A phenylalanine on a loop, offering its flat aromatic ring to a neighbouring helix, is the most distinctive residue of this site on 8-amino-3,8-dideoxy-manno-octulosonate cytidylyltransferase from Shewanella piezotolerans. The binder facing it is a helical miniprotein of 63 residues. Every structure and binding effect described here is computed rather than measured.

The target: MNVTLLIPARYGSSRFPGKPLAPINGKPMIQHVYERASLAKGLTDIYVATDDDRIKDAVEGFGGKVVMTSAEAASGTDRIEDAITQLGLAEDDLVVNLQGDQPLIDPISIEQIISLFERHPGEFGMATLGFQITEEEELNDPKHVKLVFDNEFNALYFSRARIPFGRDTDDYPVYKHLGVYAYTRKFVQTFAKLPLGRLEDLEKLEQLRALEHGHKIKVAISAFDSPEVDTPEDIRICEARLAVD

The starting binder: MLTPRQREAALALVRRLRDMIRWHGPRSPSGQQAQAALRQLRDNYSIYGETRIVREIEEILAE

The two are predicted to dock like this:
Amino acid sequence: MNVTLLIPARYGSSRFPGKPLAPINGKPMIQHVYERASLAKGLTDIYVATDDDRIKDAVEGFGGKVVMTSAEAASGTDRIEDAITQLGLAEDDLVVNLQGDQPLIDPISIEQIISLFERHPGEFGMATLGFQITEEEELNDPKHVKLVFDNEFNALYFSRARIPFGRDTDDYPVYKHLGVYAYTRKFVQTFAKLPLGRLEDLEKLEQLRALEHGHKIKVAISAFDSPEVDTPEDIRICEARLAVD
Amino acid sequence: MLTPRQREAALALVRRLRDMIRWHGPRSPSGQQAQAALRQLRDNYSIYGETRIVREIEEILAE
């Protein structure tokens, strides 16, 4: 079973143009992501998937690999589908989708999501990560996606609202979603053909499409947070965390 | 092998799950989900030679 990690990255965004190349301690954010991902055991290959030559040049400049994808990719999953088609992955090969805005990703979290497919072969086509929230301000912040799952770690729902609702108590764990996915190459093809989901559209959460069409999403519990960088202020927070190392 | 910081984070999660089991009881729905999470973590960390973490989890599950 080959395992290809793909880091989708775009130059354009309404909030933070050029974000993947924004320096964190003098190094591009995408380089931090790439280098941390490369520490994960069990990966066959790593590529940045992008439509922008500036990102390509930066990645090749630090010795990373690039797959040039269509500028017209409608979603992160569509960019991943474009990349895996060009790379010619086999149906049972595993694809890890690691967003390029997670410079603090822990390689152990990547290994955990891969290991779900090794321990449960054929039981599901898609997996992701949950992290137990430890900061109270994250509980109600729609920036952080919350997830609930059953005792077999099948996801039940994802929401920007606080879930679950503790009717009579506040003393229960809440998990947030970490934006790392793994799929079989076969499942990416299935997912790309699924119609847009109503809940997916309401929440603006692409993974809900899988749940809405009856597909399982398996969850691994990560001990490690992976904060997303969305704003220039998030860069300063990221630099402060790296300094503690 | 986990780094010292990774190990500390892993043990912190294990102990939060232990506290849920102790507070709600091992047969409660919350306690049962915490035990399921501990079993997943035991399986994950056994591959890193983290015998201390694995033993701590097994002791919690044996209650």

That ring is the target's Phe224, which meets binder helix 1, while helix 2 runs past the target's Phe153, Arg119 and Ile108. Each mutant is built on and compared with the baseline, the best design so far. Mutations are always in the binder.

What does Gln40Asp do in helix 2? It brings a large predicted loss. The glutamine rests against the target's Phe153 and Ala220 and hydrogen-bonds to the backbone of Val219 and Ile221. The shorter, charged aspartate may be unable to replace those contacts, but the mutant has no reliable binding geometry to inspect.

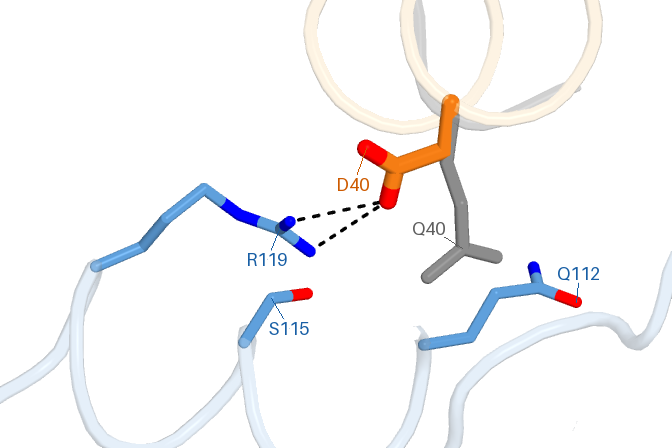
Gln40Asp near target Gln112, Ser115 and Arg119, with the old binder laid onto the new pose, the old side chain gray, the new one orange and target residues blue. These views use one predicted model apiece and draw its polar contacts as dashes; the text goes by what most predictions agree on, which may be fewer bonds.

How does Gln6Leu/Leu13His fare in helix 1? The predicted effect is strongly negative. In the baseline, Gln6 hydrogen-bonds to target Asp106 and touches Phe224, while Leu13 lies against target Gln132 and Ala223. The mutant cannot be placed with confidence, and either the missing amide or the more polar histidine could be responsible.

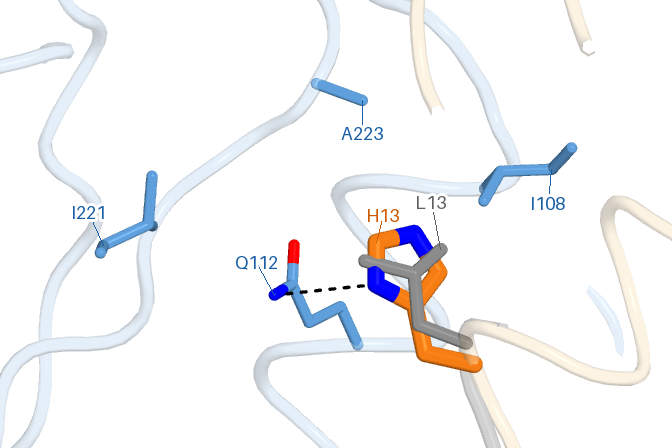
Leu13His with target Ile108, Gln112, Ile221 and Ala223, the old binder overlaid on the new pose.

What about Met20Arg/Asn44Phe, one mutation in each helix? The pair gives a large predicted loss. It replaces a methionine touching target Pro173 and an asparagine hydrogen-bonded to target Arg119. The resulting complex is too uncertain to show what either new side chain does.

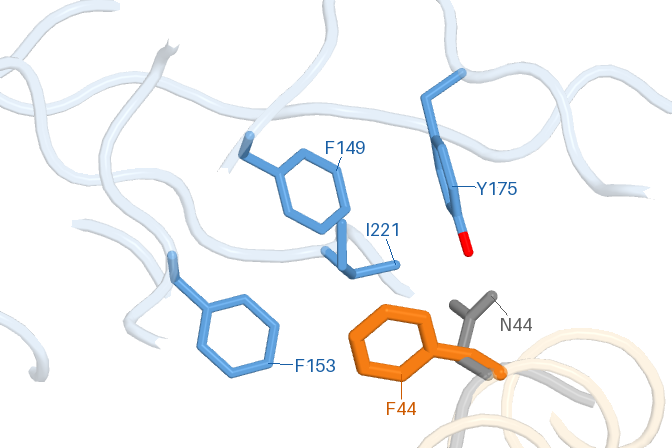
Asn44Phe with target Phe149, Phe153, Tyr175 and Ile221, the old binder overlaid on the new pose.

And Asn44Phe alone? This is a large predicted gain, and it becomes the baseline. The asparagine's hydrogen bond goes, but the ring keeps contact with target Gln112 and spreads onto Ile108, Glu111 and Ser115. Covering this helical surface probably outweighs the lost bond. Binder Asp43 also forms a salt bridge with target Arg119.

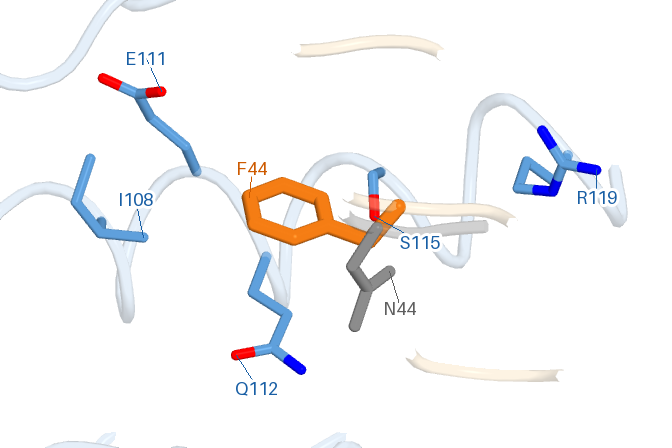
Asn44Phe with target Ile108, Glu111, Gln112, Ser115 and Arg119.

What happens with Arg16Leu in helix 1? The predicted effect is negative. Arginine hydrogen-bonds to target Gln132, whereas leucine can only lean against it, suggesting that this spot prefers a polar partner. Binder Gln40 also loses its bond to the backbone of target Ile221.

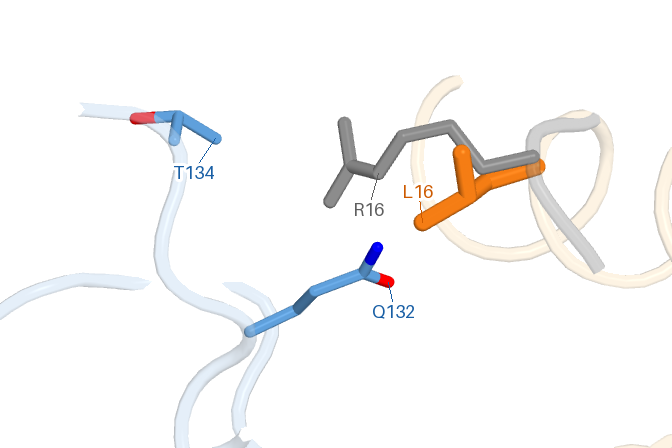
Arg16Leu with target Gln132 and Thr134.

One turn away, how does Leu13Val compare? It comes out as a predicted loss. In this baseline leucine spans target Ile221 and Ala223, and valine reaches only Ala223. The shorter side chain probably fills the space less well, and valine is generally less comfortable in a helix.

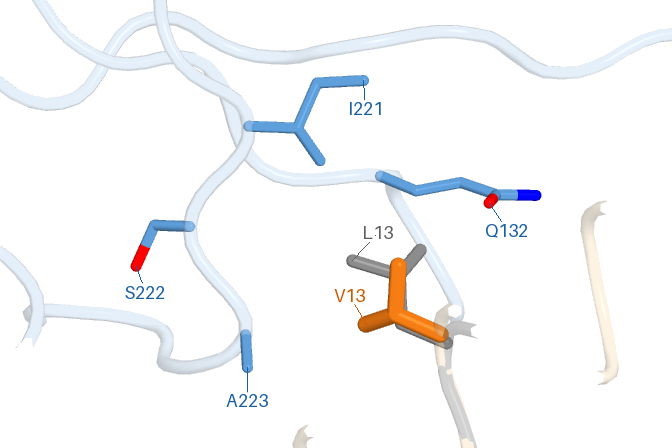
Leu13Val with target Gln132, Ile221, Ser222 and Ala223.

What does Gln40Glu do in helix 2? Predicted binding is essentially unchanged, so glutamine stays. Glutamate keeps contact with target Phe153 and trades the backbone bonds for a salt bridge to target Arg119 and a hydrogen bond to His120, while binder Asp43 loses its own bridge. The exchanges may cancel. Aspartate, tried on an earlier baseline, has the same charge, so its trouble may be reach.

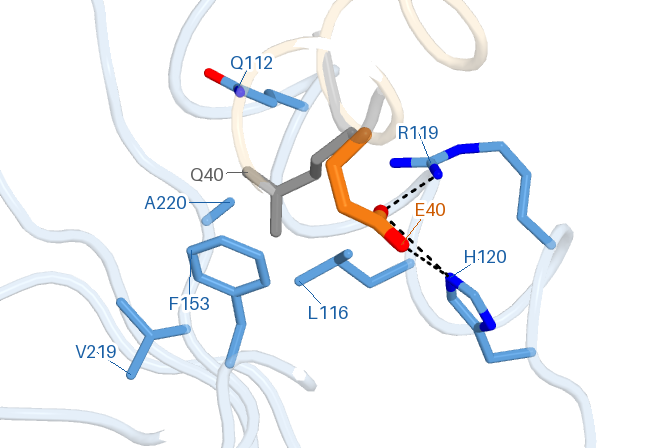
Gln40Glu with target Arg119, His120, Phe153 and Val219.

Further along helix 2, what comes of Ile47Glu? A predicted gain, which is carried forward. Isoleucine has no consistent partner, but glutamate forms a salt bridge with target Arg119, and binder Asp43 switches to a backbone hydrogen bond with that arginine. The new pairing apparently outweighs the nearby negative charge of target Glu118.

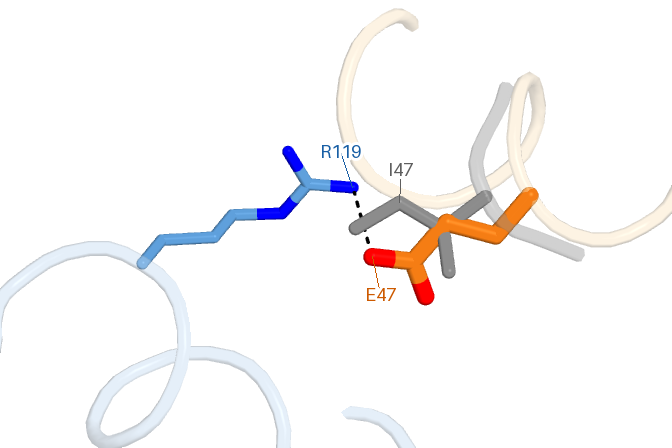
Ile47Glu with target Arg119.

How does Ala9Leu/Leu17Asp/Ala37Val fare across both helices? The predicted effect is slightly positive, and all three join the baseline. Leu9 sits on target Phe224 as alanine does, and Asp17, like leucine, only grazes target Gln132 and Tyr175. Val37 keeps target Phe153 and adds Ile221. Fuller hydrophobic packing may help, though some contacts elsewhere disappear and no single mutation can take the credit.

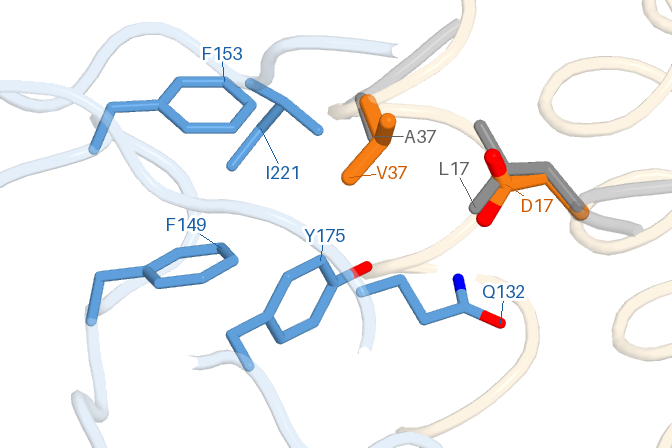
Ala37Val and Leu17Asp with target Gln132, Phe149, Phe153, Tyr175 and Ile221.

What does Met20Arg do by itself in helix 1? There is no clear predicted gain or loss, and methionine stays. Arginine retains target Pro173, touches Tyr172, and adds a salt bridge and a backbone hydrogen bond at Asp171. Meanwhile binder Gln33 lets go of target Phe149, perhaps offsetting them. Neither single mutant accounts for the large predicted loss of Met20Arg/Asn44Phe, though this baseline differs.

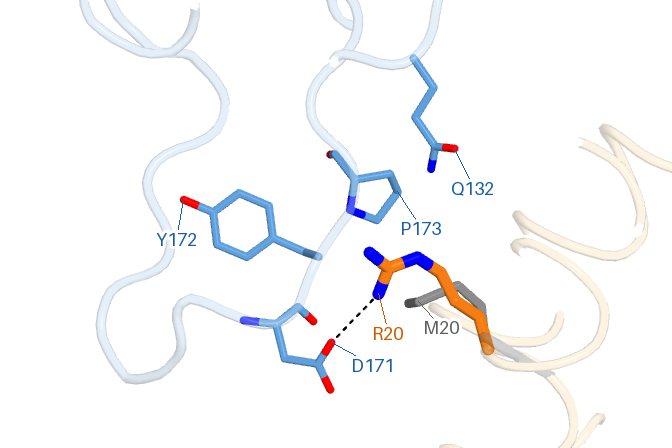
Met20Arg with target Gln132, Asp171, Tyr172 and Pro173.

And Ala36Arg in helix 2? The predicted effect is about neutral, leaving the baseline as it is. Both side chains touch target Asn151 and Phe153, and arginine adds a hydrogen bond to Asn151. Again binder Gln33 loses target Phe149, so one contact may simply replace another.

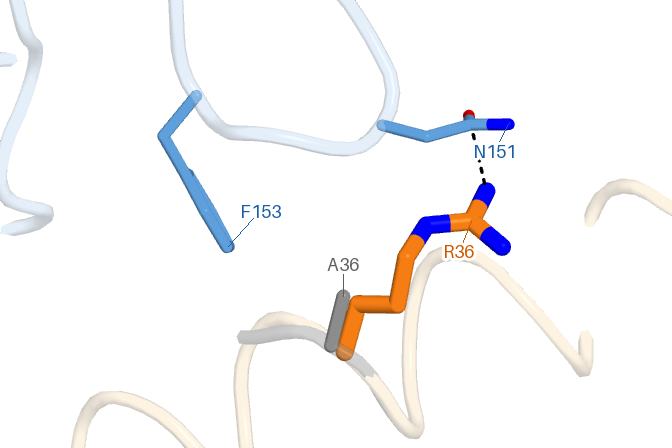
Ala36Arg with target Asn151 and Phe153.

Early in helix 1, what follows from Gln6Trp? The result is a predicted loss. Tryptophan still hydrogen-bonds to target Asp106 and touches Phe224, but no longer nestles against the aspartate. The bulky ring may fit less well, although the contacts offer little explanation.

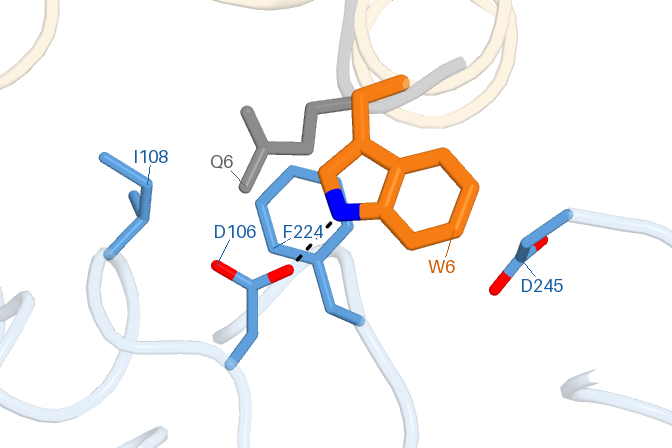
Gln6Trp with target Asp106, Ile108, Phe224 and Asp245.

What if Leu2Phe/Gln6Tyr/Asp17Phe puts rings in the opening loop and helix 1? Their combined predicted effect is negative. Phe2 and Phe17 turn glancing contacts into firmer ones with target Ile108 and Tyr175, respectively. Tyr6 keeps target Phe224 but loses the hydrogen bond to Asp106. A poor fit for rings at position 6 would agree with Gln6Trp, but the cause is not isolated.

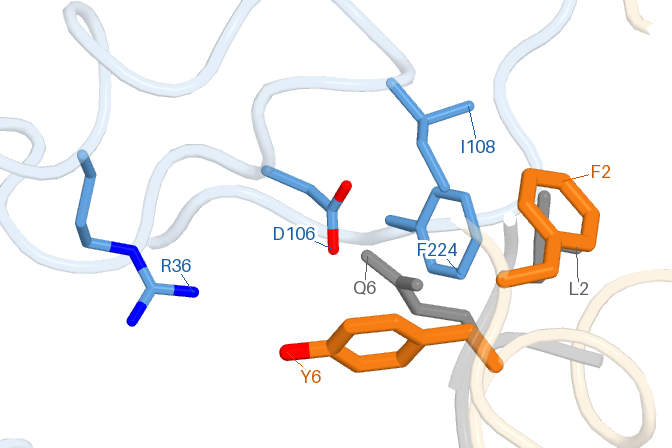
Gln6Tyr and Leu2Phe with the target's Arg36, Asp106, Ile108 and Phe224.

How does Leu9Ile/Gln40Arg/Tyr48Ser compare? It shows a large predicted loss. Ile9 in helix 1 stays on target Phe224. In helix 2, Arg40 abandons the backbone of target Val219 and Ile221 for that of Glu152 and comes close to the target's positive Lys218. Ser48 gives up tyrosine's contacts with target Ile108 and Glu111. Repulsion and lost packing could both contribute.

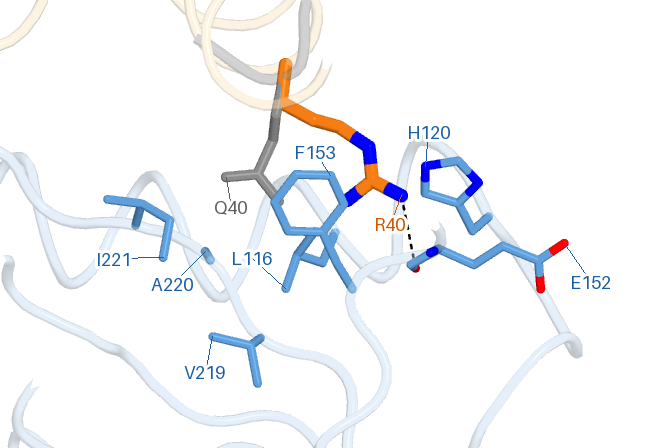
Gln40Arg with target Glu152, Phe153, Val219 and Ile221.

What does Ala10Val/Ser30Val do, with a valine in each helix? The pair yields a predicted gain and becomes the baseline. Where alanine just brushes target Ala223, Val10 settles against both Ala223 and Phe224. Position 30 goes from no lasting contact to skimming target Tyr172 and Pro173. Added hydrophobic contact is a plausible reason, though the two contributions cannot be separated.

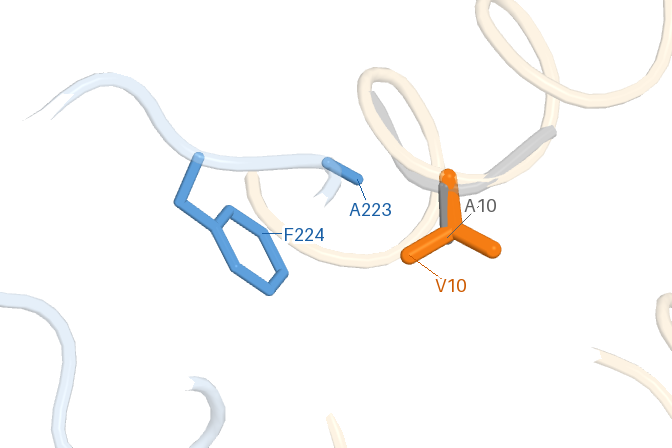
Ala10Val with target Ala223 and Phe224.

What about Met20Leu/Gln33Trp, also split between the helices? Here the predicted effect is negative. Leu20 keeps target Pro173 but loses Tyr172. Trp33 lies against target Phe149, Pro173 and Tyr175, without glutamine's hydrogen bond to the Phe149 backbone. The broader ring contact apparently does not repay what the pair gives up.

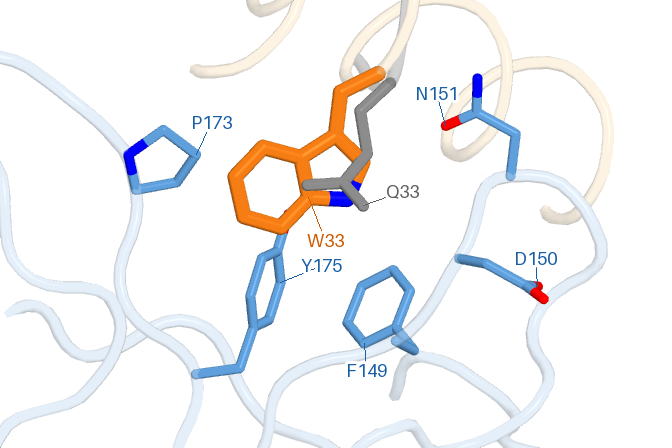
Gln33Trp with target Phe149, Asp150, Asn151, Pro173 and Tyr175.

The best design overall carries Ala9Leu/Ala10Val/Leu17Asp/Ser30Val/Ala37Val/Asn44Phe/Ile47Glu. It shows a large predicted gain over the start, and its interface is modelled with confidence.

Its sequence: MLTPRQRELVLALVRRDRDMIRWHGPRSPVGQQAQAVLRQLRDFYSEYGETRIVREIEEILAE

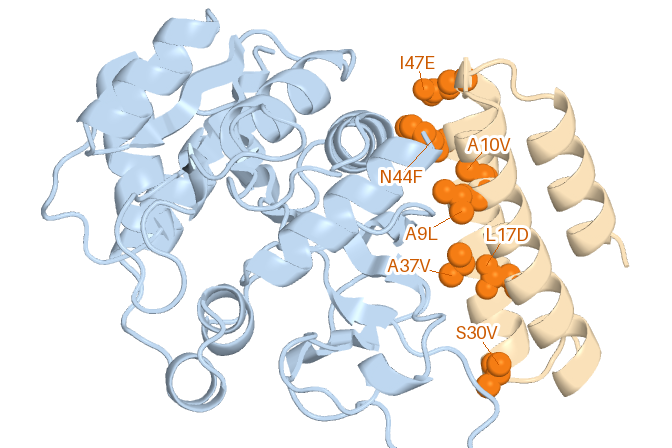
The whole final complex, with the target pale blue, the binder pale orange and side chains that differ from the start as orange spheres.

So what does this target want? On binder helix 2, the predictions most clearly favor an aromatic ring at position 44, covering the target helix from Ile108 to Ser115, and a glutamate at 47 beside target Arg119. Position 40 accepts glutamine or glutamate next to target Phe153. On helix 1, they favor glutamine at 6 for target Asp106, leucine's reach at 13, and a hydrogen-bonding arginine at 16 for target Gln132.

With support only from combined mutations, the predictions also favor moderate hydrophobic side chains at binder positions 9 and 10 around target Phe224, valines at binder positions 30 and 37, and keeping the binder's Gln33 and Tyr48. They argue against aspartate, and possibly arginine, at binder position 40, bulky rings at 6, valine at 13 and leucine at 16. Arginines at 20 and 36 add polar contacts without a predicted gain, so each new contact is best weighed against what the rest of the interface loses.